The target is a bacterial protein of the carboxymuconolactone decarboxylase family, and the binder is a nanobody. A structure prediction model supplies every pose and every effect on binding described here; none is measured.

Target sequence: MECRPDLLAANWAKTKATLFAGRLPLTTKVLMGVVVSAVRGSTGTLAPFLRLLISRADVGRPVLAAVMENRLDDPALSPVEGAVLTFARAAAADLRPSKEGLRAAGLDDEEIFEVVATVDLATSLGAFTDGLGIEPELSSP

Starting nanobody: QVQLQESGGGLVQPGGSLRLSCAASGSISDMYLVGWYRQPPGKQREWVATIIRNGVTNYADSVKGRFAISRDNAKNTVYLQMNDLKPEDTAVYYCNAFSWDGESWGQGTQVTVSS

Co-folded model of the target and the binder:
Amino acid sequence: MECRPDLLAANWAKTKATLFAGRLPLTTKVLMGVVVSAVRGSTGTLAPFLRLLISRADVGRPVLAAVMENRLDDPALSPVEGAVLTFARAAAADLRPSKEGLRAAGLDDEEIFEVVATVDLATSLGAFTDGLGIEPELSSP
Amino acid sequence: QVQLQESGGGLVQPGGSLRLSCAASGSISDMYLVGWYRQPPGKQREWVATIIRNGVTNYADSVKGRFAISRDNAKNTVYLQMNDLKPEDTAVYYCNAFSWDGESWGQGTQVTVSS
């Protein structure tokens, strides 16, 4: 039962702007969603993020295995992937990570903003959907 | 790749208990996320409970405090303990797992809660 369609529309608008637009690859941002969901124990969002990730042909089994096994220094990850996912893992654990690792990997301020926004989206979406006992719709528009 | 088979469903009175089992053809330690979903009569399939590889569990609000998901790596099985069953819990229950080979679903097991 959906009591506030305006709030659901706002969440979808934020999801679209964060995941399906911007400069970072969708696959990289969905991987962040998987990491954040796993760290925070938001299993209601972990399955939708995994479904979205699996539906994309461009993620290889070594990358998925490394992420799901919490090996974010695995050589299967590109330097950008490793840096972004390490940041997301720390942020999801409320550790307030420095952005210097992102800069060292070559991300500029706009890309770093997208990283932070993606962690925020995954965190807040997890809290919202887990609180309601639902799974979010993450299908492409 | 991974084959999942549910068992343990049946007819039970309100207030009763059942334990569902999900046996996997591959090691469940290789499955990153295992969950139970259910499809009530005439309704869409809905999420029930999930367990992550690291042991963290989560539940739909409608089953919190009554259902418990667990895994037994030695028996290669995931369980759903269902207590204080209500007519609203009547559904086909499906096991779901994610591994590096993708998402797998079992065939389902019927749970009917009726007087």

Residues are numbered sequentially along each chain, without an antibody numbering scheme. The starting design sits against a largely helical face of the target. The binder's Leu33 in CDR1 and Phe98 in CDR3 cover a hydrophobic patch around target Ala47 and Leu50, while CDR2 lies over target Thr43. The binder's framework residues Tyr37 and Trp47 meet the target loop carrying Glu135, and its Arg53 and Glu103 form salt bridges with target Glu69 and Arg51, respectively. This design is the first lead.

## Trial 1: Tyr32 to Gln

The binder's Tyr32, in CDR1, rests against target Met68. Per the model, changing it to Gln probably leaves recognition of the target intact. Gln reaches the same methionine, suggesting that this contact does not require an aromatic ring. The starting design remains the current lead.

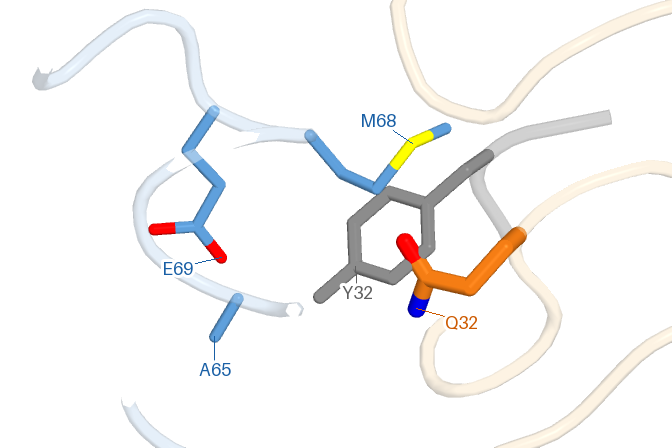
Tyr32 to Gln near target Ala65, Met68 and Glu69, with the old side chain gray, the new one orange and target residues blue. Throughout, dashed lines are the polar contacts of just the one model drawn; the text counts only contacts that most of the models share.

## Trial 2: Tyr32 to Leu

The same tyrosine beside target Met68 now becomes Leu. The predicted interaction with the target is essentially unaffected. Leu only grazes target Leu64 and Met68, and the binder's Leu33 loses touch with target Leu46. An aliphatic side chain apparently offers no advantage here, and Tyr stays.

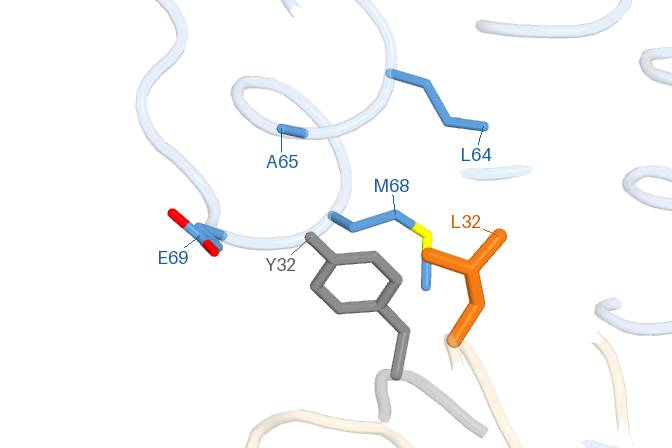
Tyr32 to Leu, with target Leu64, Ala65, Met68 and Glu69.

## Trial 3: Thr50 to Ser and Asn54 to Met

In the binder's CDR2, Thr50 lies against target Thr43, while Asn54 has no consistent partner. Applied to the current lead, Ser50 and Met54 together are predicted to be binding-neutral. Ser keeps the Thr43 contact without threonine's methyl group, and Met finds nothing steady to touch. Neither change is kept.

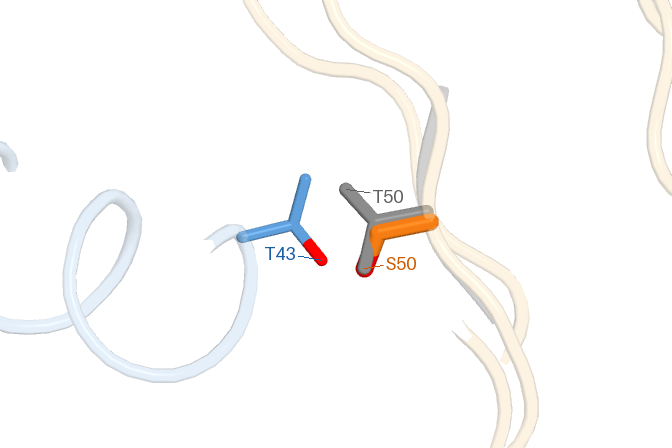
Thr50 to Ser beside target Thr43.

## Trial 4: Ile52 to Val

The binder's Ile52, also in CDR2, touches target Thr43 and Leu46. Relative to the current lead, Val is expected to make a roughly equivalent binder. One carbon shorter, it retains Leu46 but gives up Thr43, a contact that seems dispensable at this position. The lead is unchanged.

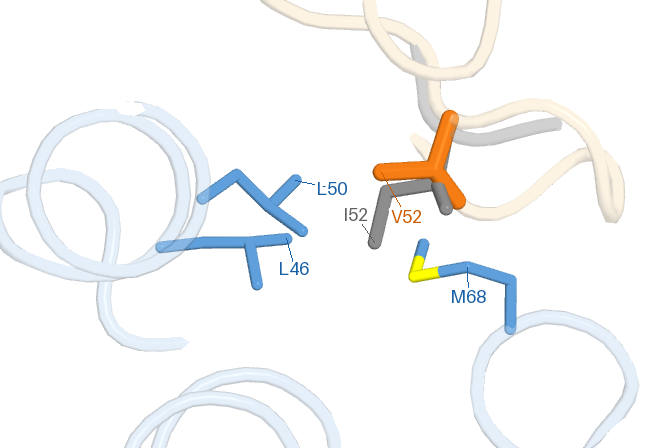
Ile52 to Val, with target Leu46, Leu50 and Met68.

## Trial 5: Phe98 to Asp

The binder's Phe98, in CDR3, nestles among target Ala47, Leu50, Arg51 and Ile54. Per the model, changing it to Asp probably impairs recognition. The variant cannot be placed reliably, so its contacts are unknown. A short, charged side chain likely leaves this greasy patch uncovered and is costly to strip of water, even with Arg51 nearby. Phe stays.

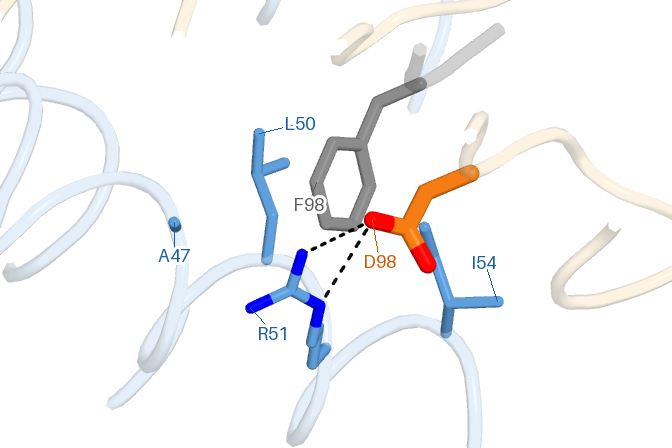
Phe98 to Asp, with target Ala47, Leu50, Arg51 and Ile54.

## Trial 6: Ile52 to Ser

Binder Ile52, against target Thr43 and Leu46, now becomes the small, polar Ser. The predicted interaction benefits, and this variant becomes the current lead.

Ser itself only brushes Thr43, and the binder's Thr50 stops nestling against that residue. Farther away, binder Trp47 gains contact with target Ile134, and binder Trp100 with target Glu69. Since Val made little difference, a larger cut in bulk may be needed to let the nanobody settle differently.

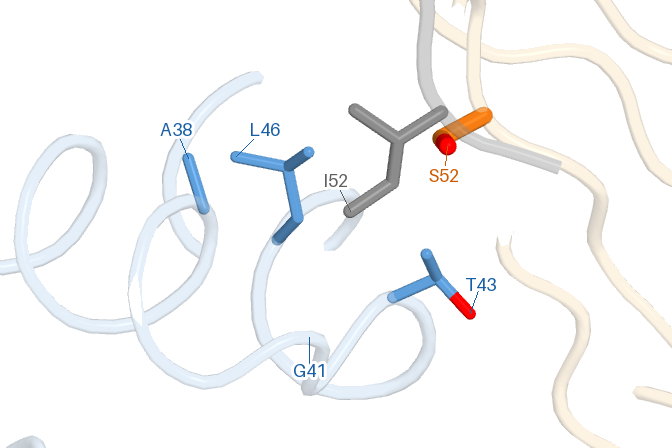
Ile52 to Ser, with target Ala38, Gly41, Thr43 and Leu46.

## Trial 7: Thr50 to Gln and Trp100 to Ala

In the current lead, binder Thr50 hydrogen-bonds to target Thr43, and Trp100 in CDR3 spreads across target Arg61, Ala65 and Glu69. Together, Gln50 and Ala100 are predicted to favor binding, and both are carried forward.

Gln50 lightly touches target Thr43, Gly44, Ala47 and Glu135, while Ala100 skims Arg61 and Leu64. The binder's Tyr32 also reaches target Leu64. Removing the large indole may let CDR3 fit more comfortably, but this trial cannot separate the two changes.

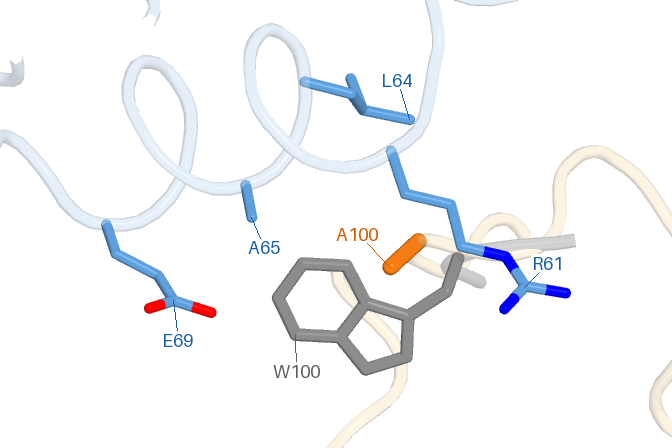
Trp100 to Ala, with target Arg61, Leu64, Ala65 and Glu69.

## Trial 8: Phe98 to Asp in the current lead

Binder Phe98 still contacts target Ala47, Leu50, Arg51 and Ile54 when Asp is tried again. Relative to the current lead, the change makes a far poorer predicted binder. Once more, no trustworthy pose emerges. The intervening changes apparently do not relieve the need for hydrophobic cover here, and Phe is retained.

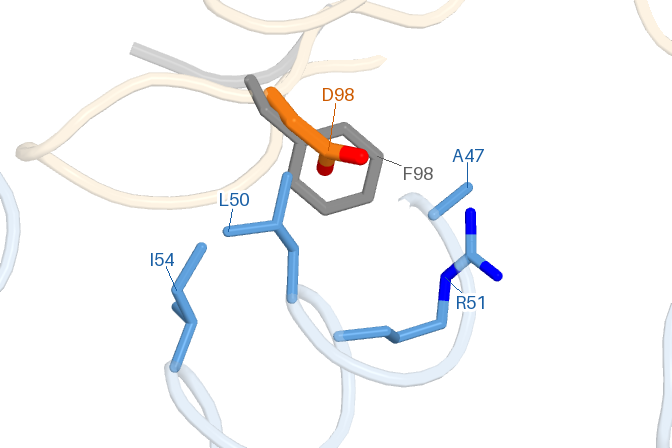
Phe98 to Asp among target Ala47, Leu50, Arg51 and Ile54.

## Trial 9: Val56 to Arg and Ser99 to Thr

The binder's Val56, in CDR2, sits against target Gly41, and Ser99 in CDR3 just reaches target Leu64. Per the model, Arg56 with Thr99 probably enhances recognition greatly. Both join the current lead.

Arg keeps the Gly41 contact, Thr grazes Leu64 and Met68, and binder Tyr32 lets go of Leu64. These modest shifts do not explain so large a gain. Arginine's reach could suit the exposed backbone of the target loop, and threonine's branching could steady CDR3, but neither is tested alone.

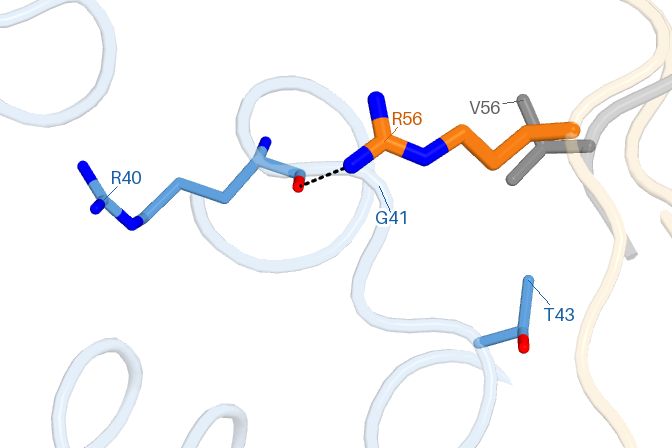
Val56 to Arg, with target Arg40, Gly41 and Thr43.

## Trial 10: Arg53 to Pro

In the current lead, Arg53 of the binder's CDR2 hydrogen-bonds to the backbone of target Met68. With Pro in its place, the predicted interaction suffers badly. Pro touches target Leu46 instead, and binder Tyr37 no longer lies snugly against target Glu135. Proline cannot donate a hydrogen bond and restricts the backbone, either of which could account for the loss. Arg stays.

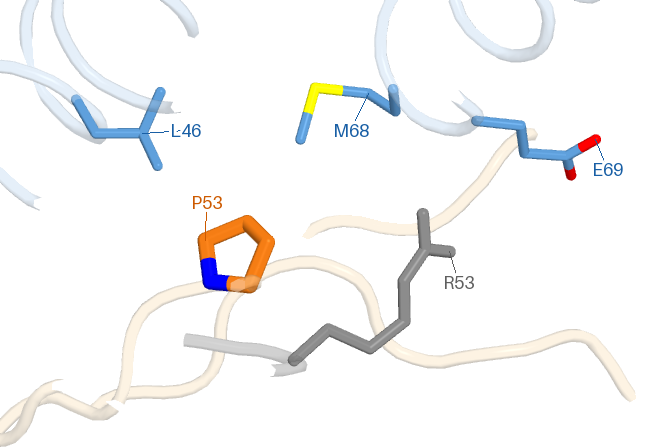
Arg53 to Pro, with target Leu46, Met68 and Glu69.

## Trial 11: Gln50 to Ala

Binder Gln50 now leans on target Thr43 and hydrogen-bonds to Glu135. Applied to the current lead, Ala is predicted to favor binding, and it is carried forward.

Ala keeps the Thr43 contact without the hydrogen bond. Nearby, binder Asn58 trades its bond with target Asp130 for one with the backbone of Gly41. A compact residue may let CDR2 seat better, although Ser's neutral showing in an earlier pair cautions against crediting size alone.

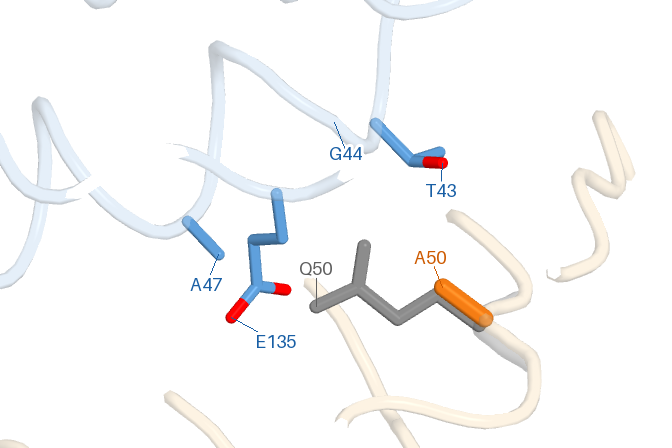
Gln50 to Ala, with target Thr43, Gly44, Ala47 and Glu135.

## Trial 12: Tyr32 to Glu

By now, the binder's Tyr32 contacts target Leu46 and Leu50 as well as Met68. Relative to the current lead, Glu makes a much poorer predicted binder, with no dependable pose. Uncharged Gln and Leu were tolerated in the starting design, so the likely problem is a negative charge in surroundings that have become more hydrophobic. Tyr is kept.

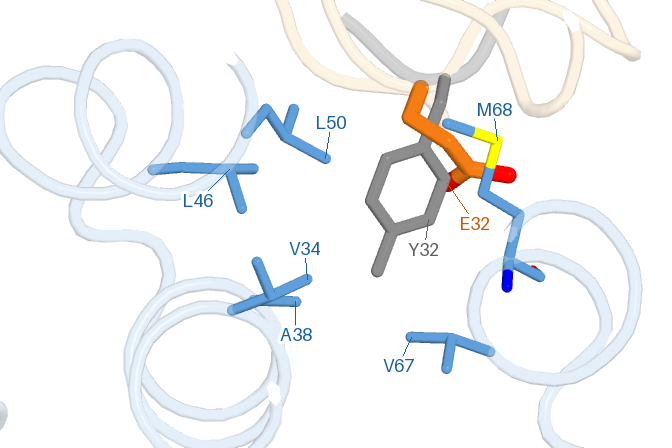
Tyr32 to Glu, with target Val34, Ala38, Leu46, Leu50, Val67 and Met68.

## Trial 13: Ala100 to Ile

The binder's Ala100 fits against target Arg61 and Ala65. Per the model, changing it to Ile probably impairs recognition severely. Ile touches the same residues, so the contacts offer no explanation. Earlier designs accommodated the larger Trp, which suggests that branching next to the backbone, or a tighter fit in this lead, is responsible. Ala stays.

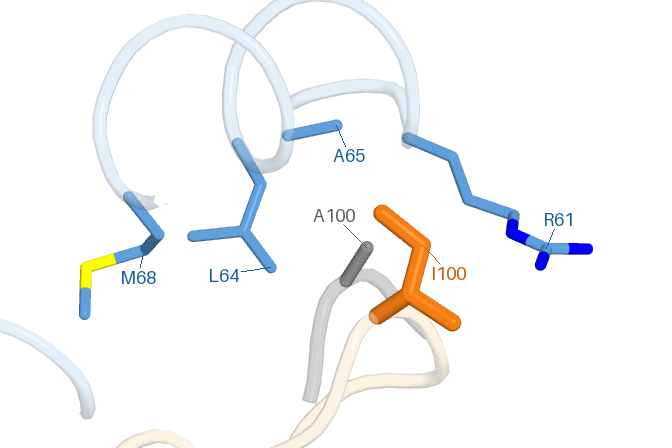
Ala100 to Ile, with target Arg61, Leu64, Ala65 and Met68.

## Trial 14: Leu33 to Tyr and Phe98 to Leu

Binder Leu33 covers target Thr43, Leu46, Ala47 and Leu50, next to binder Phe98 on Ala47, Leu50, Arg51 and Ile54. With Tyr33 and Leu98, the predicted interaction suffers heavily, and the model finds no convincing placement. Tyr may crowd the patch, or Leu may underfill it; the pair does not reveal which. Both changes are dropped.

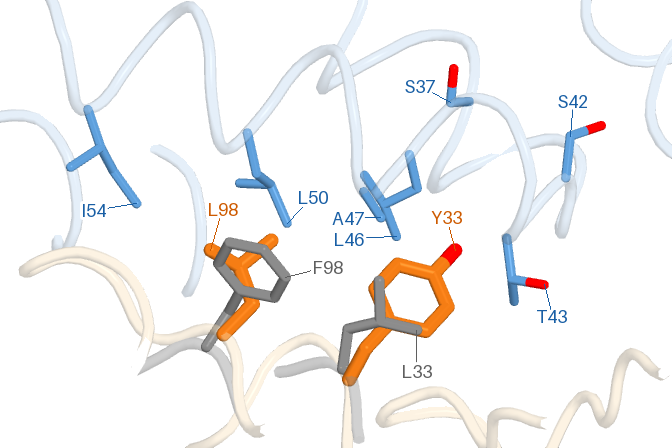
Leu33 to Tyr and Phe98 to Leu, with target Thr43, Leu46, Ala47, Leu50 and Ile54.

## Trial 15: Tyr32 to Gln and Leu33 to Ile

These CDR1 neighbors share target Leu46 and Leu50, with Tyr32 also reaching Met68, and Leu33 reaching Thr43 and Ala47. Together, Gln32 and Ile33 are predicted to disfavor binding strongly, and the pose becomes uncertain. Gln's earlier neutrality might implicate the differently branched Ile, but Tyr32 has since gained partners, so either change could be responsible. Neither is kept.

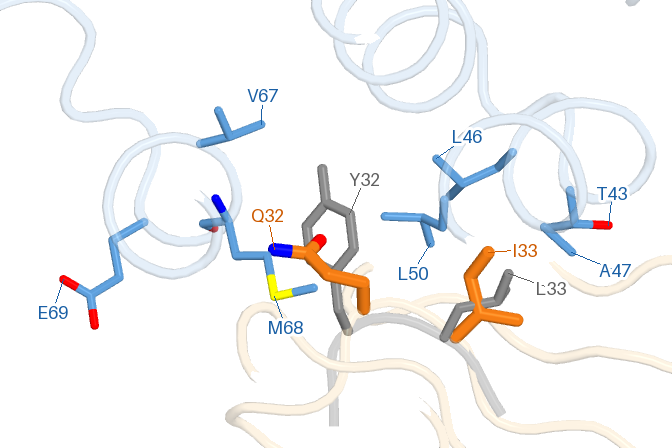
Tyr32 to Gln and Leu33 to Ile, with target Thr43, Leu46, Ala47, Leu50 and Met68.

## Trial 16: Asp101 to Tyr

The binder's Asp101, in CDR3, forms a salt bridge with target Arg61. Relative to the current lead, Tyr is expected to make a far poorer binder. It finds no stable partner, and binder Ala100 also loses Arg61. The charge pair probably anchors this part of the loop, and Asp stays.

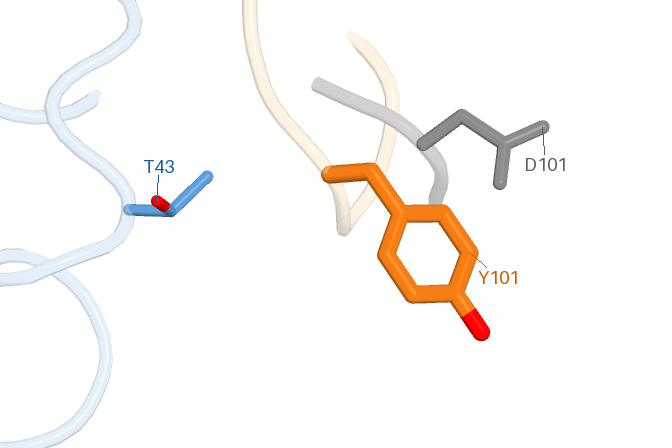
Asp101 to Tyr, with target Thr43 drawn.

## What the target wants

The best design overall comes from trial 11. It carries Ala50, Ser52, Arg56, Thr99 and Ala100, has a confidently modelled interface, and is predicted to bind far better than the start.

Final nanobody: QVQLQESGGGLVQPGGSLRLSCAASGSISDMYLVGWYRQPPGKQREWVAAISRNGRTNYADSVKGRFAISRDNAKNTVYLQMNDLKPEDTAVYYCNAFTADGESWGQGTQVTVSS

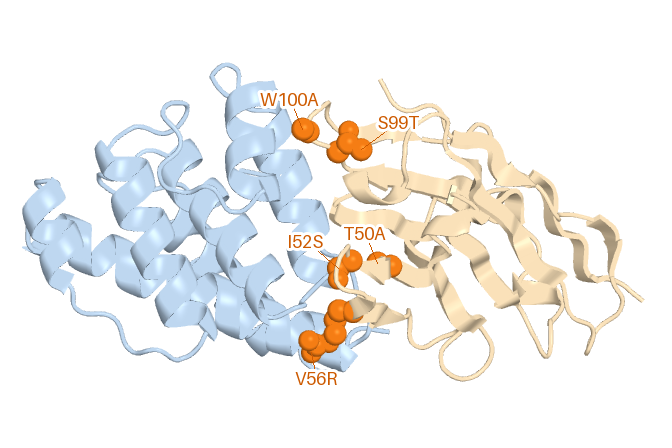
The final complex, with the target pale blue, the binder pale orange and side chains that differ from the start as orange spheres.

The predictions favor close hydrophobic cover of target Leu46, Ala47, Leu50, Ile54 and Met68, supplied by binder Tyr32, Leu33 and Phe98. They disfavor acidic side chains at binder positions 32 and 98, and both paired replacements involving Leu33.

Around that core, they favor polar anchors: binder Asp101 opposite target Arg61, and binder Arg53 bonded to the target's Met68 backbone. Tyr and Pro, respectively, are substitutions to avoid there. In the final model, binder Arg56 and Asn58 also bond to the backbone of target Arg40 and Gly41, though Arg56 earns its place only alongside Thr99. Binder Tyr37, Trp47 and Glu103 engage target Arg51 or the Glu135 loop, but their importance is untested.

Finally, the predictions favor small side chains near target Thr43, with Ala at binder position 50 and Ser at 52, and Ala over Ile at 100. On this surface, leaving room can serve a design better than adding bulk.